# Minibinder variants against a Pseudomonadota DNA-binding protein

The target is a DNA-binding protein from Pseudomonadota, or possibly one domain of it: MKKYTELDRIIMEKIGVTPIPFHLLFSHDDIPAECKKIAMKEGKSEPFRILDRRLQALRKAGNIRSTSKGWVRT

The starting design is an 87-residue minibinder: SLEEARRIARRLFQEEPEVARTARELVRRVRRGELLPDRALVRMMSLVRKVLREKGVRLSDRFKAAIAAAILDEAQAEAEAEEAASQ

The site on the target is largely helical, mixing aromatic residues (F22, H23, F26, F48, W71) with charged and polar ones (E46, R49, D52, Q56). The binder faces it with helices 3 and 4.

All structures and binding outcomes here are computed, not measured. Each variant is made from the running best, initially the starting design, and compared with it.

## Around target H23 and F26

Problem: R62Q replaces a helix 4 arginine that rests on target S27 and forms a salt bridge with target D29. Could you check whether it gives the target a stronger partner?

Solution: Yes, a stronger partner is predicted, and R62Q is carried forward. The glutamine lies against target F26 and P32. Binder R39 gains contact with target Q56 and binder R49 with target F48, while binder M45 leaves target F22. The new packing may outweigh the lost salt bridge.

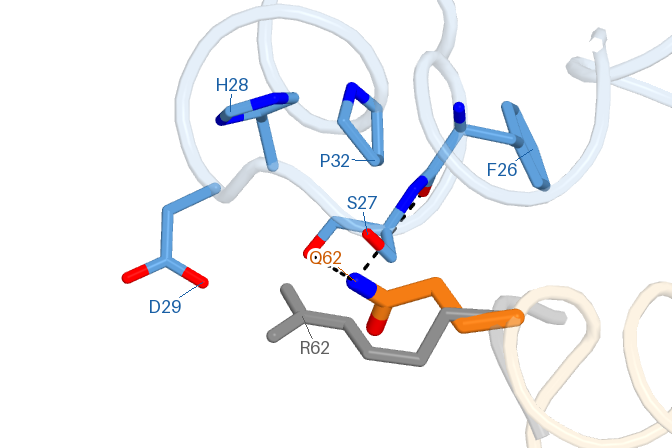
R62Q, with the old side chain in gray, the new one in orange, and target F26, S27, D29 and P32 in blue. Throughout, dashed lines are the polar contacts of just the one model drawn; the text goes by what most predictions agree on, which may be fewer bonds.

Problem: Q62N shortens the side chain lying against target F26 and P32. True or false: the binder no longer binds as well as the running best.

Solution: True, it is predicted to bind less well. Its placement on the target is too uncertain for contacts to explain why.

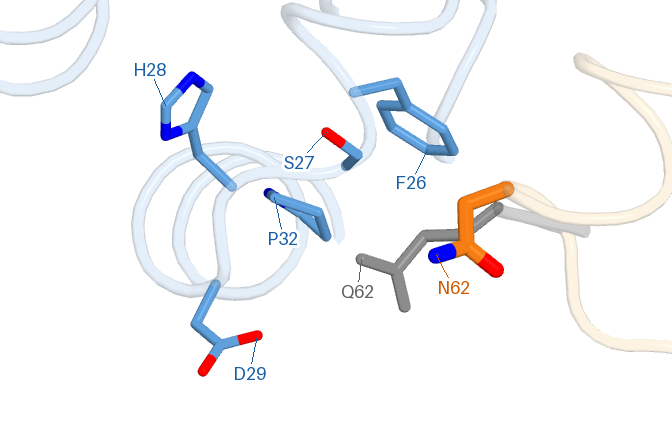
Q62N beside target F26, S27, D29 and P32.

Problem: L41E puts a charge in place of a helix 3 leucine touching target F22 and H23. I need a binder at least as good as the running best. Does this variant clear that bar?

Solution: Yes, it is predicted to surpass it by far, and L41E is kept. Glutamate retains both contacts and adds hydrogen bonds to the backbone and side chain of target H23. It probably satisfies polar groups that leucine can only cover.

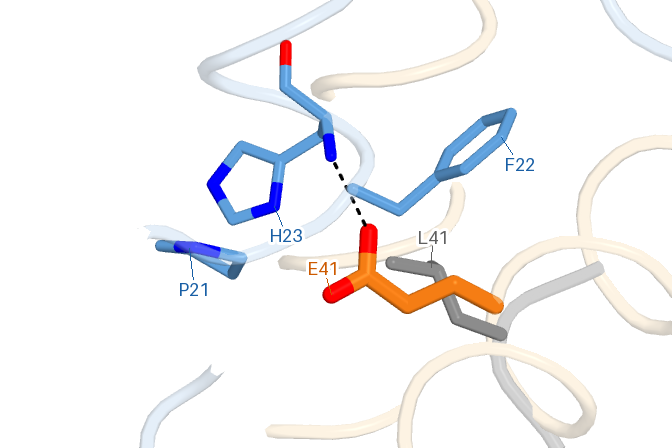
L41E beside target P21, F22 and H23.

Problem: A69H enlarges a helix 4 alanine that sits against target H23. Is binding preserved?

Solution: No, predicted binding is reduced. The new histidine touches and hydrogen-bonds to target H23, but binder E41 loses its packing and side-chain hydrogen bond there. The two binder residues appear to compete for one partner.

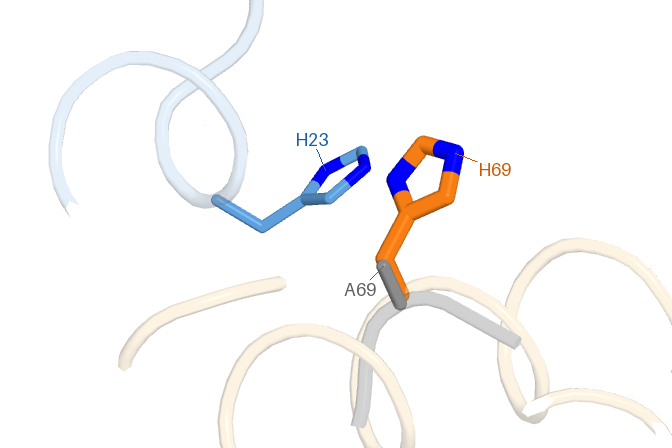
A69H beside target H23.

Problem: A66Y replaces a helix 4 alanine that only grazes target H23. Does it give the target a stronger partner than the running best?

Solution: No, an equivalent one is predicted, so alanine stays. Tyrosine reaches target H23, L24 and S27, yet covering this extra surface brings no evident benefit.

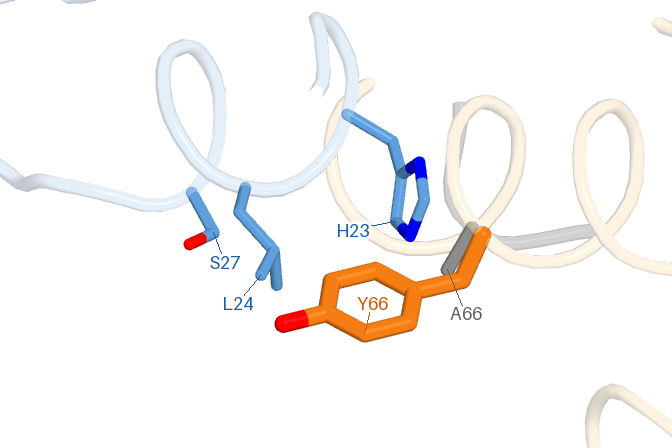
A66Y with target H23, L24 and S27.

## Along binder helix 3

Problem: S46N replaces a serine that hydrogen-bonds to target R49. True or false: the binder no longer holds the target as well.

Solution: True, modelled binding is weaker. Asparagine keeps the bond, but binder R49 now lies near the like-charged target R49. Binder V42 also loses target F48, and binder loop residue L36 loses target S66. The larger side chain may shift how the helix sits.

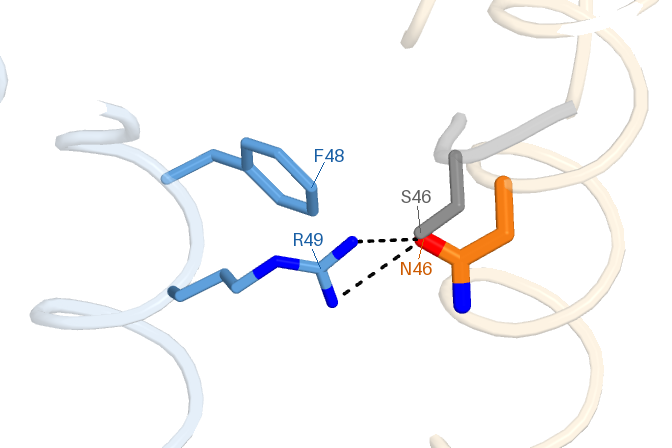
S46N with target F48 and R49.

Problem: R39E reverses the charge of an arginine that forms a salt bridge with target D52 and leans on target Q56. Is this variant at least as good as the running best?

Solution: Yes, it matches it in the prediction, though arginine stays. Glutamate merely brushes target Q56, which suggests that the salt bridge contributes little.

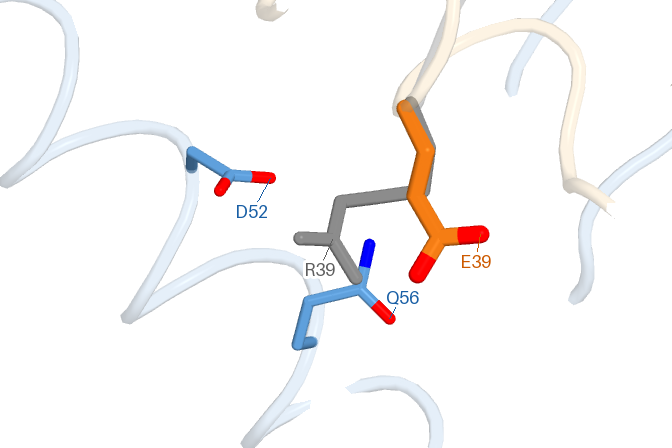
R39E with target D52 and Q56.

Problem: V42A trims a valine nestled among target F22, F48 and D52. Is binding preserved in this variant?

Solution: No, predicted binding is greatly reduced. Alanine touches only target D52. Losing both aromatic rings probably leaves a gap in the hydrophobic part of the interface.

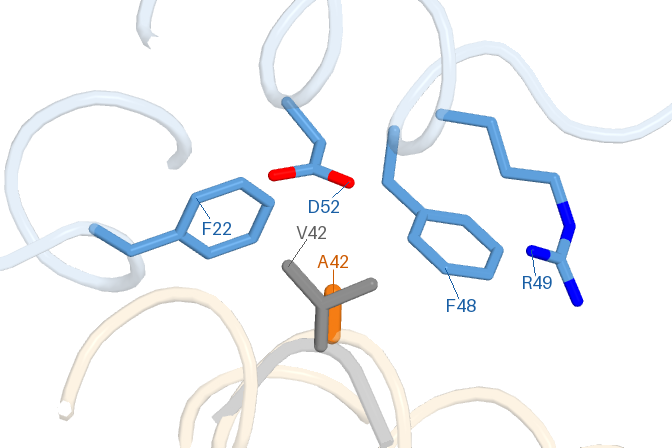
V42A with target F22, F48, R49 and D52.

Problem: E41S replaces the glutamate that touches target F22 and H23 and hydrogen-bonds to the latter. Could you check whether it makes a stronger partner?

Solution: No, a far weaker one is predicted. Serine keeps only target F22, and binder R39 loses target Q56. Although serine can form hydrogen bonds, it seems too short to make these ones.

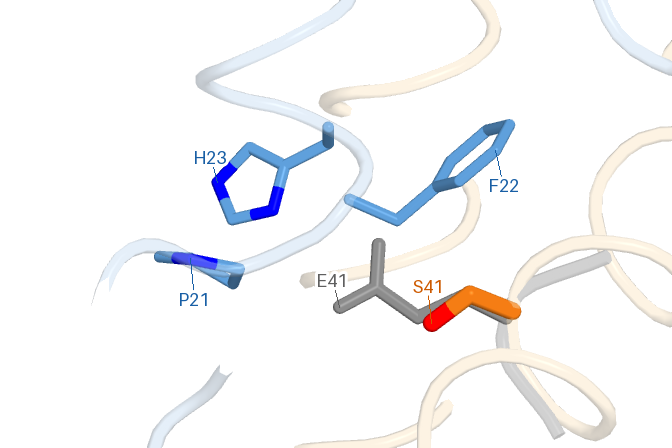
E41S beside target P21, F22 and H23.

Problem: E41D keeps the charge of the glutamate bonded to target H23 and removes one methylene group. True or false: the binder no longer binds as well.

Solution: True, it is expected to bind far less well. Aspartate scarcely reaches target F22 and loses target H23. Binder D38 gains a hydrogen bond to target S66, but binder L36 leaves target R59 and S66, and binder R39 leaves target Q56. Charge without reach is apparently insufficient.

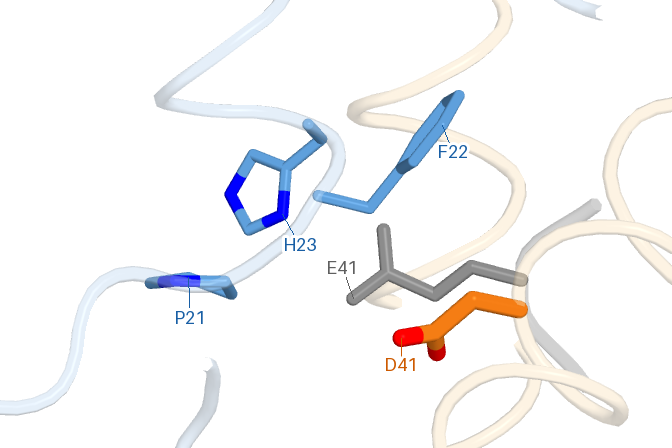
E41D beside target P21, F22 and H23.

## The start of helix 3, and helix 2

Problem: D38S replaces an aspartate that touches target W71, hydrogen-bonds to target Q56 and lies near the negatively charged target D52. Does it clear the bar set by the running best?

Solution: Yes, its predicted binding surpasses it, and D38S is carried forward. Serine rests on target W71 and hydrogen-bonds to it, while binder E41 gains a bond to the backbone of target F22. Both the new bonds and relief from charge repulsion may contribute.

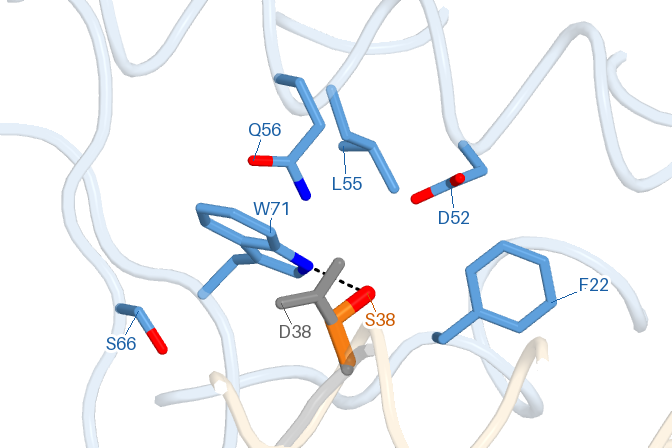
D38S with target F22, D52, Q56 and W71.

Problem: R39D puts an acid in place of the arginine that pairs with target D52 and touches target Q56. Is binding preserved?

Solution: Yes, computed binding is essentially preserved, and the running best stands. Aspartate hydrogen-bonds to target Q56, and binder P37 meets target S68. These gains may offset the like charge near target D52, or the position may simply matter little.

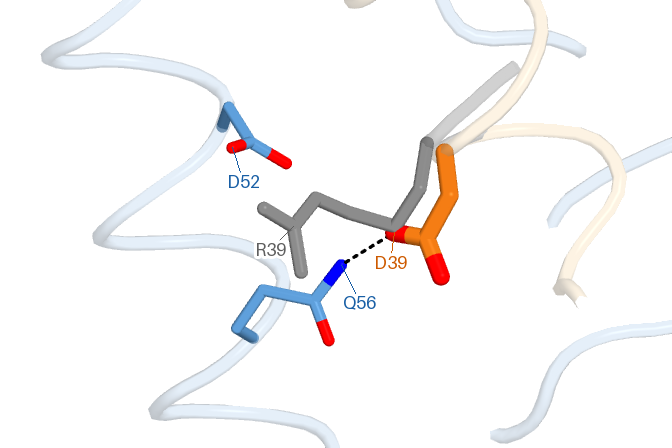
R39D with target D52 and Q56.

Problem: E25R reverses a charge on helix 2, where the glutamate has no lasting contact with the target. Does the target get a stronger partner?

Solution: No, an equivalent one is predicted, and the substitution is not kept. Arginine finds no consistent contact either, presumably because it is too far away.

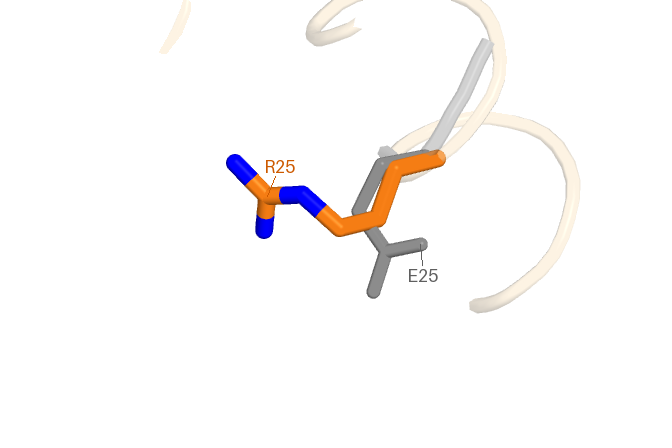
E25R, with no target residue near enough to be drawn.

## Helix 3, from target W71 to E46

Problem: E41S is now made alongside binder S38. Here the glutamate rests on target F22 and H23, bonding to both backbones and to the histidine ring. True or false: the variant binds less well than the running best.

Solution: True, it is predicted to bind less well. Serine touches target F22 but makes none of those bonds, again pointing to insufficient reach.

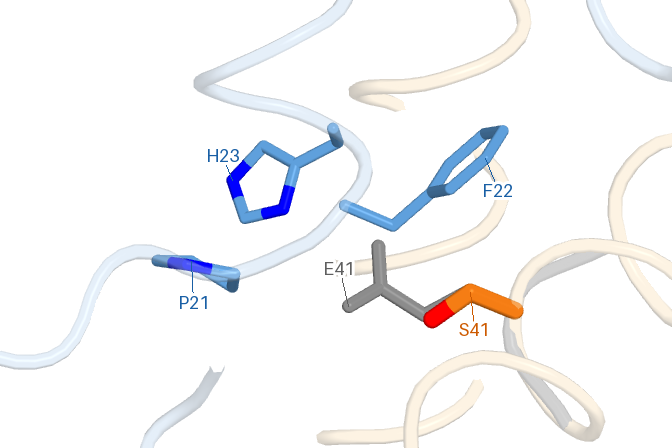
E41S with target P21, F22 and H23.

Problem: S38I puts a branched, hydrophobic side chain in place of the serine bonded to target W71. I need a binder that at least matches the running best. Does this one?

Solution: No, it is predicted to fall far short. No reliable arrangement of the complex emerges, so the cause is uncertain. Isoleucine lacks the hydroxyl and may be too bulky here.

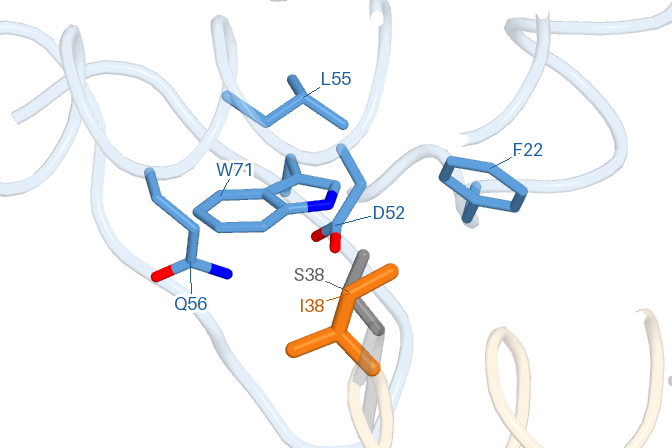
S38I with target F22, D52, L55, Q56 and W71.

Problem: E41D, now alongside binder S38, shortens the glutamate bonded to target F22 and H23. Is binding preserved?

Solution: No, modelled binding is reduced. Aspartate touches target F22 without the hydrogen bonds, and binder L36 loses target S66. Glutamate's length seems to matter in this setting too.

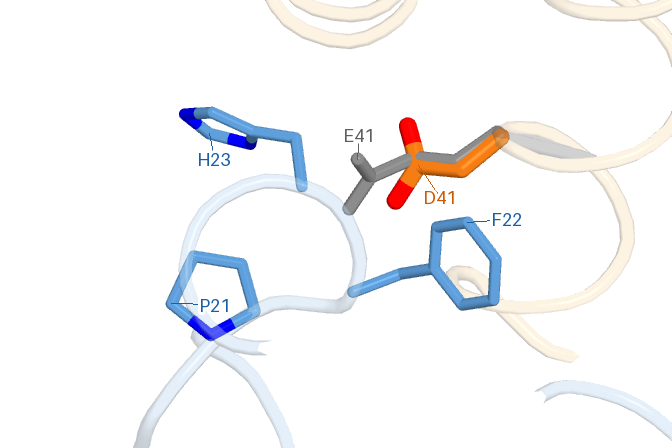
E41D with target P21, F22 and H23.

Problem: R49M replaces the binder arginine that forms a salt bridge with target E46 and lies against target F48. Could you check whether it makes a stronger partner?

Solution: No, the prediction is for an equivalent one, so arginine stays. Methionine keeps the contact with target F48, suggesting that nonpolar packing can serve here without the salt bridge.

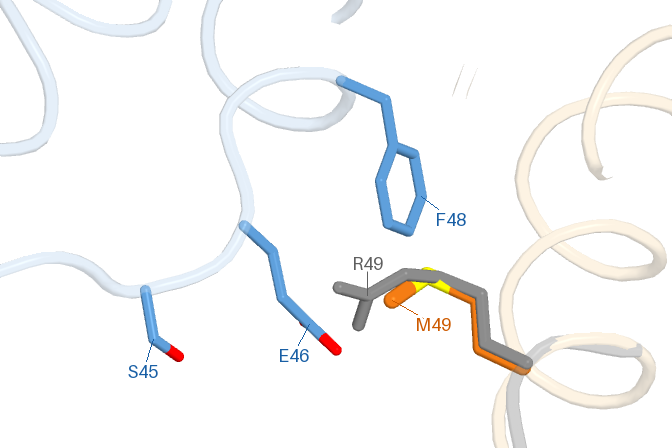
R49M with target S45, E46 and F48.

Problem: V42G removes the side chain lodged among target F22, F48 and D52. True or false: the binder no longer binds as well as the running best.

Solution: True, predicted binding is far weaker. Glycine makes only a glancing contact with target F48. As with alanine, lost packing is the likely cause, and glycine may also loosen the helix.

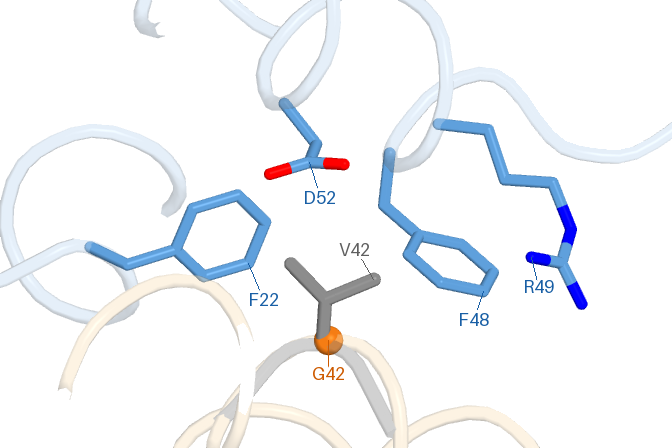
V42G with target F22, F48, R49 and D52.

Problem: R39T puts a small, neutral residue in place of the arginine contacting target D52 and Q56. Does it clear the bar set by the running best?

Solution: Yes, it is predicted to match it, and arginine stays. Threonine only skims target Q56, and binder L36 loses target S66. The salt bridge again looks dispensable.

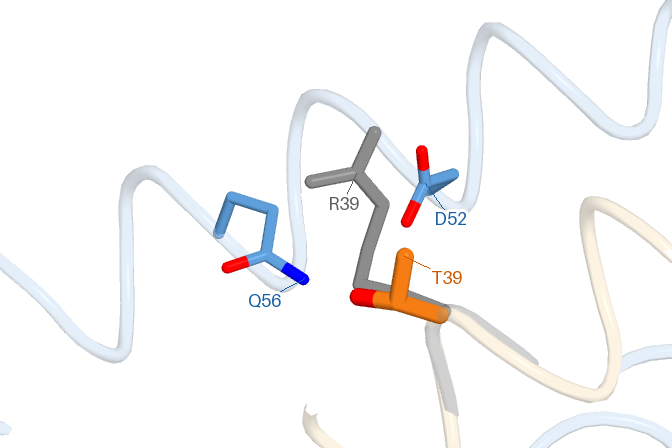
R39T with target D52 and Q56.

## The whole interface

The overall best carries D38S, L41E and R62Q, has a confidently modelled interface, and is predicted to bind far better than the starting design: SLEEARRIARRLFQEEPEVARTARELVRRVRRGELLPSRAEVRMMSLVRKVLREKGVRLSDQFKAAIAAAILDEAQAEAEAEEAASQ

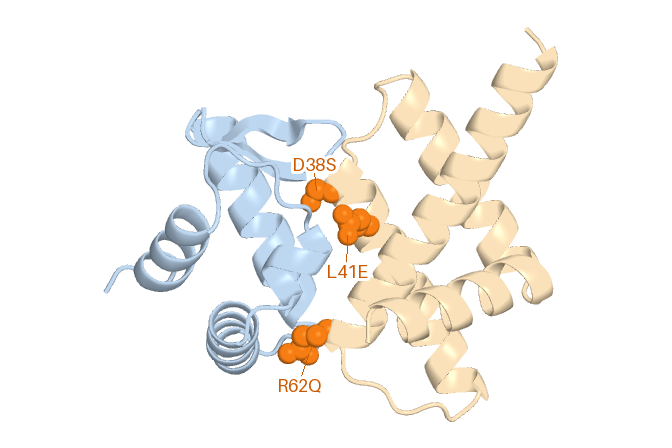
The final complex, with the target in pale blue, the binder in pale orange and the side chains that differ from the start as orange spheres.

The predictions favor an interface built around binder positions 38, 41 and 42 on helix 3. Position 41 calls for glutamate, which is long enough to hydrogen-bond to target F22 and H23, unlike serine or aspartate. Position 42 calls for a hydrophobic side chain, here valine, that reaches target F22 and F48. At 38, small, polar serine suits target W71 and keeps negative charge away from target D52. On helix 4, glutamine at 62, against target F26 and P32, is preferred to arginine or asparagine.

The predictions argue against shrinking binder positions 41 or 42, and against isoleucine at 38, asparagine in place of serine at 46, or histidine in place of alanine at 69. Binder positions 25, 39, 49 and 66 tolerate the substitutions tried, even where a salt bridge is lost. Overall, this target appears to reward close fit and well-placed hydrogen bonds more than charge pairing.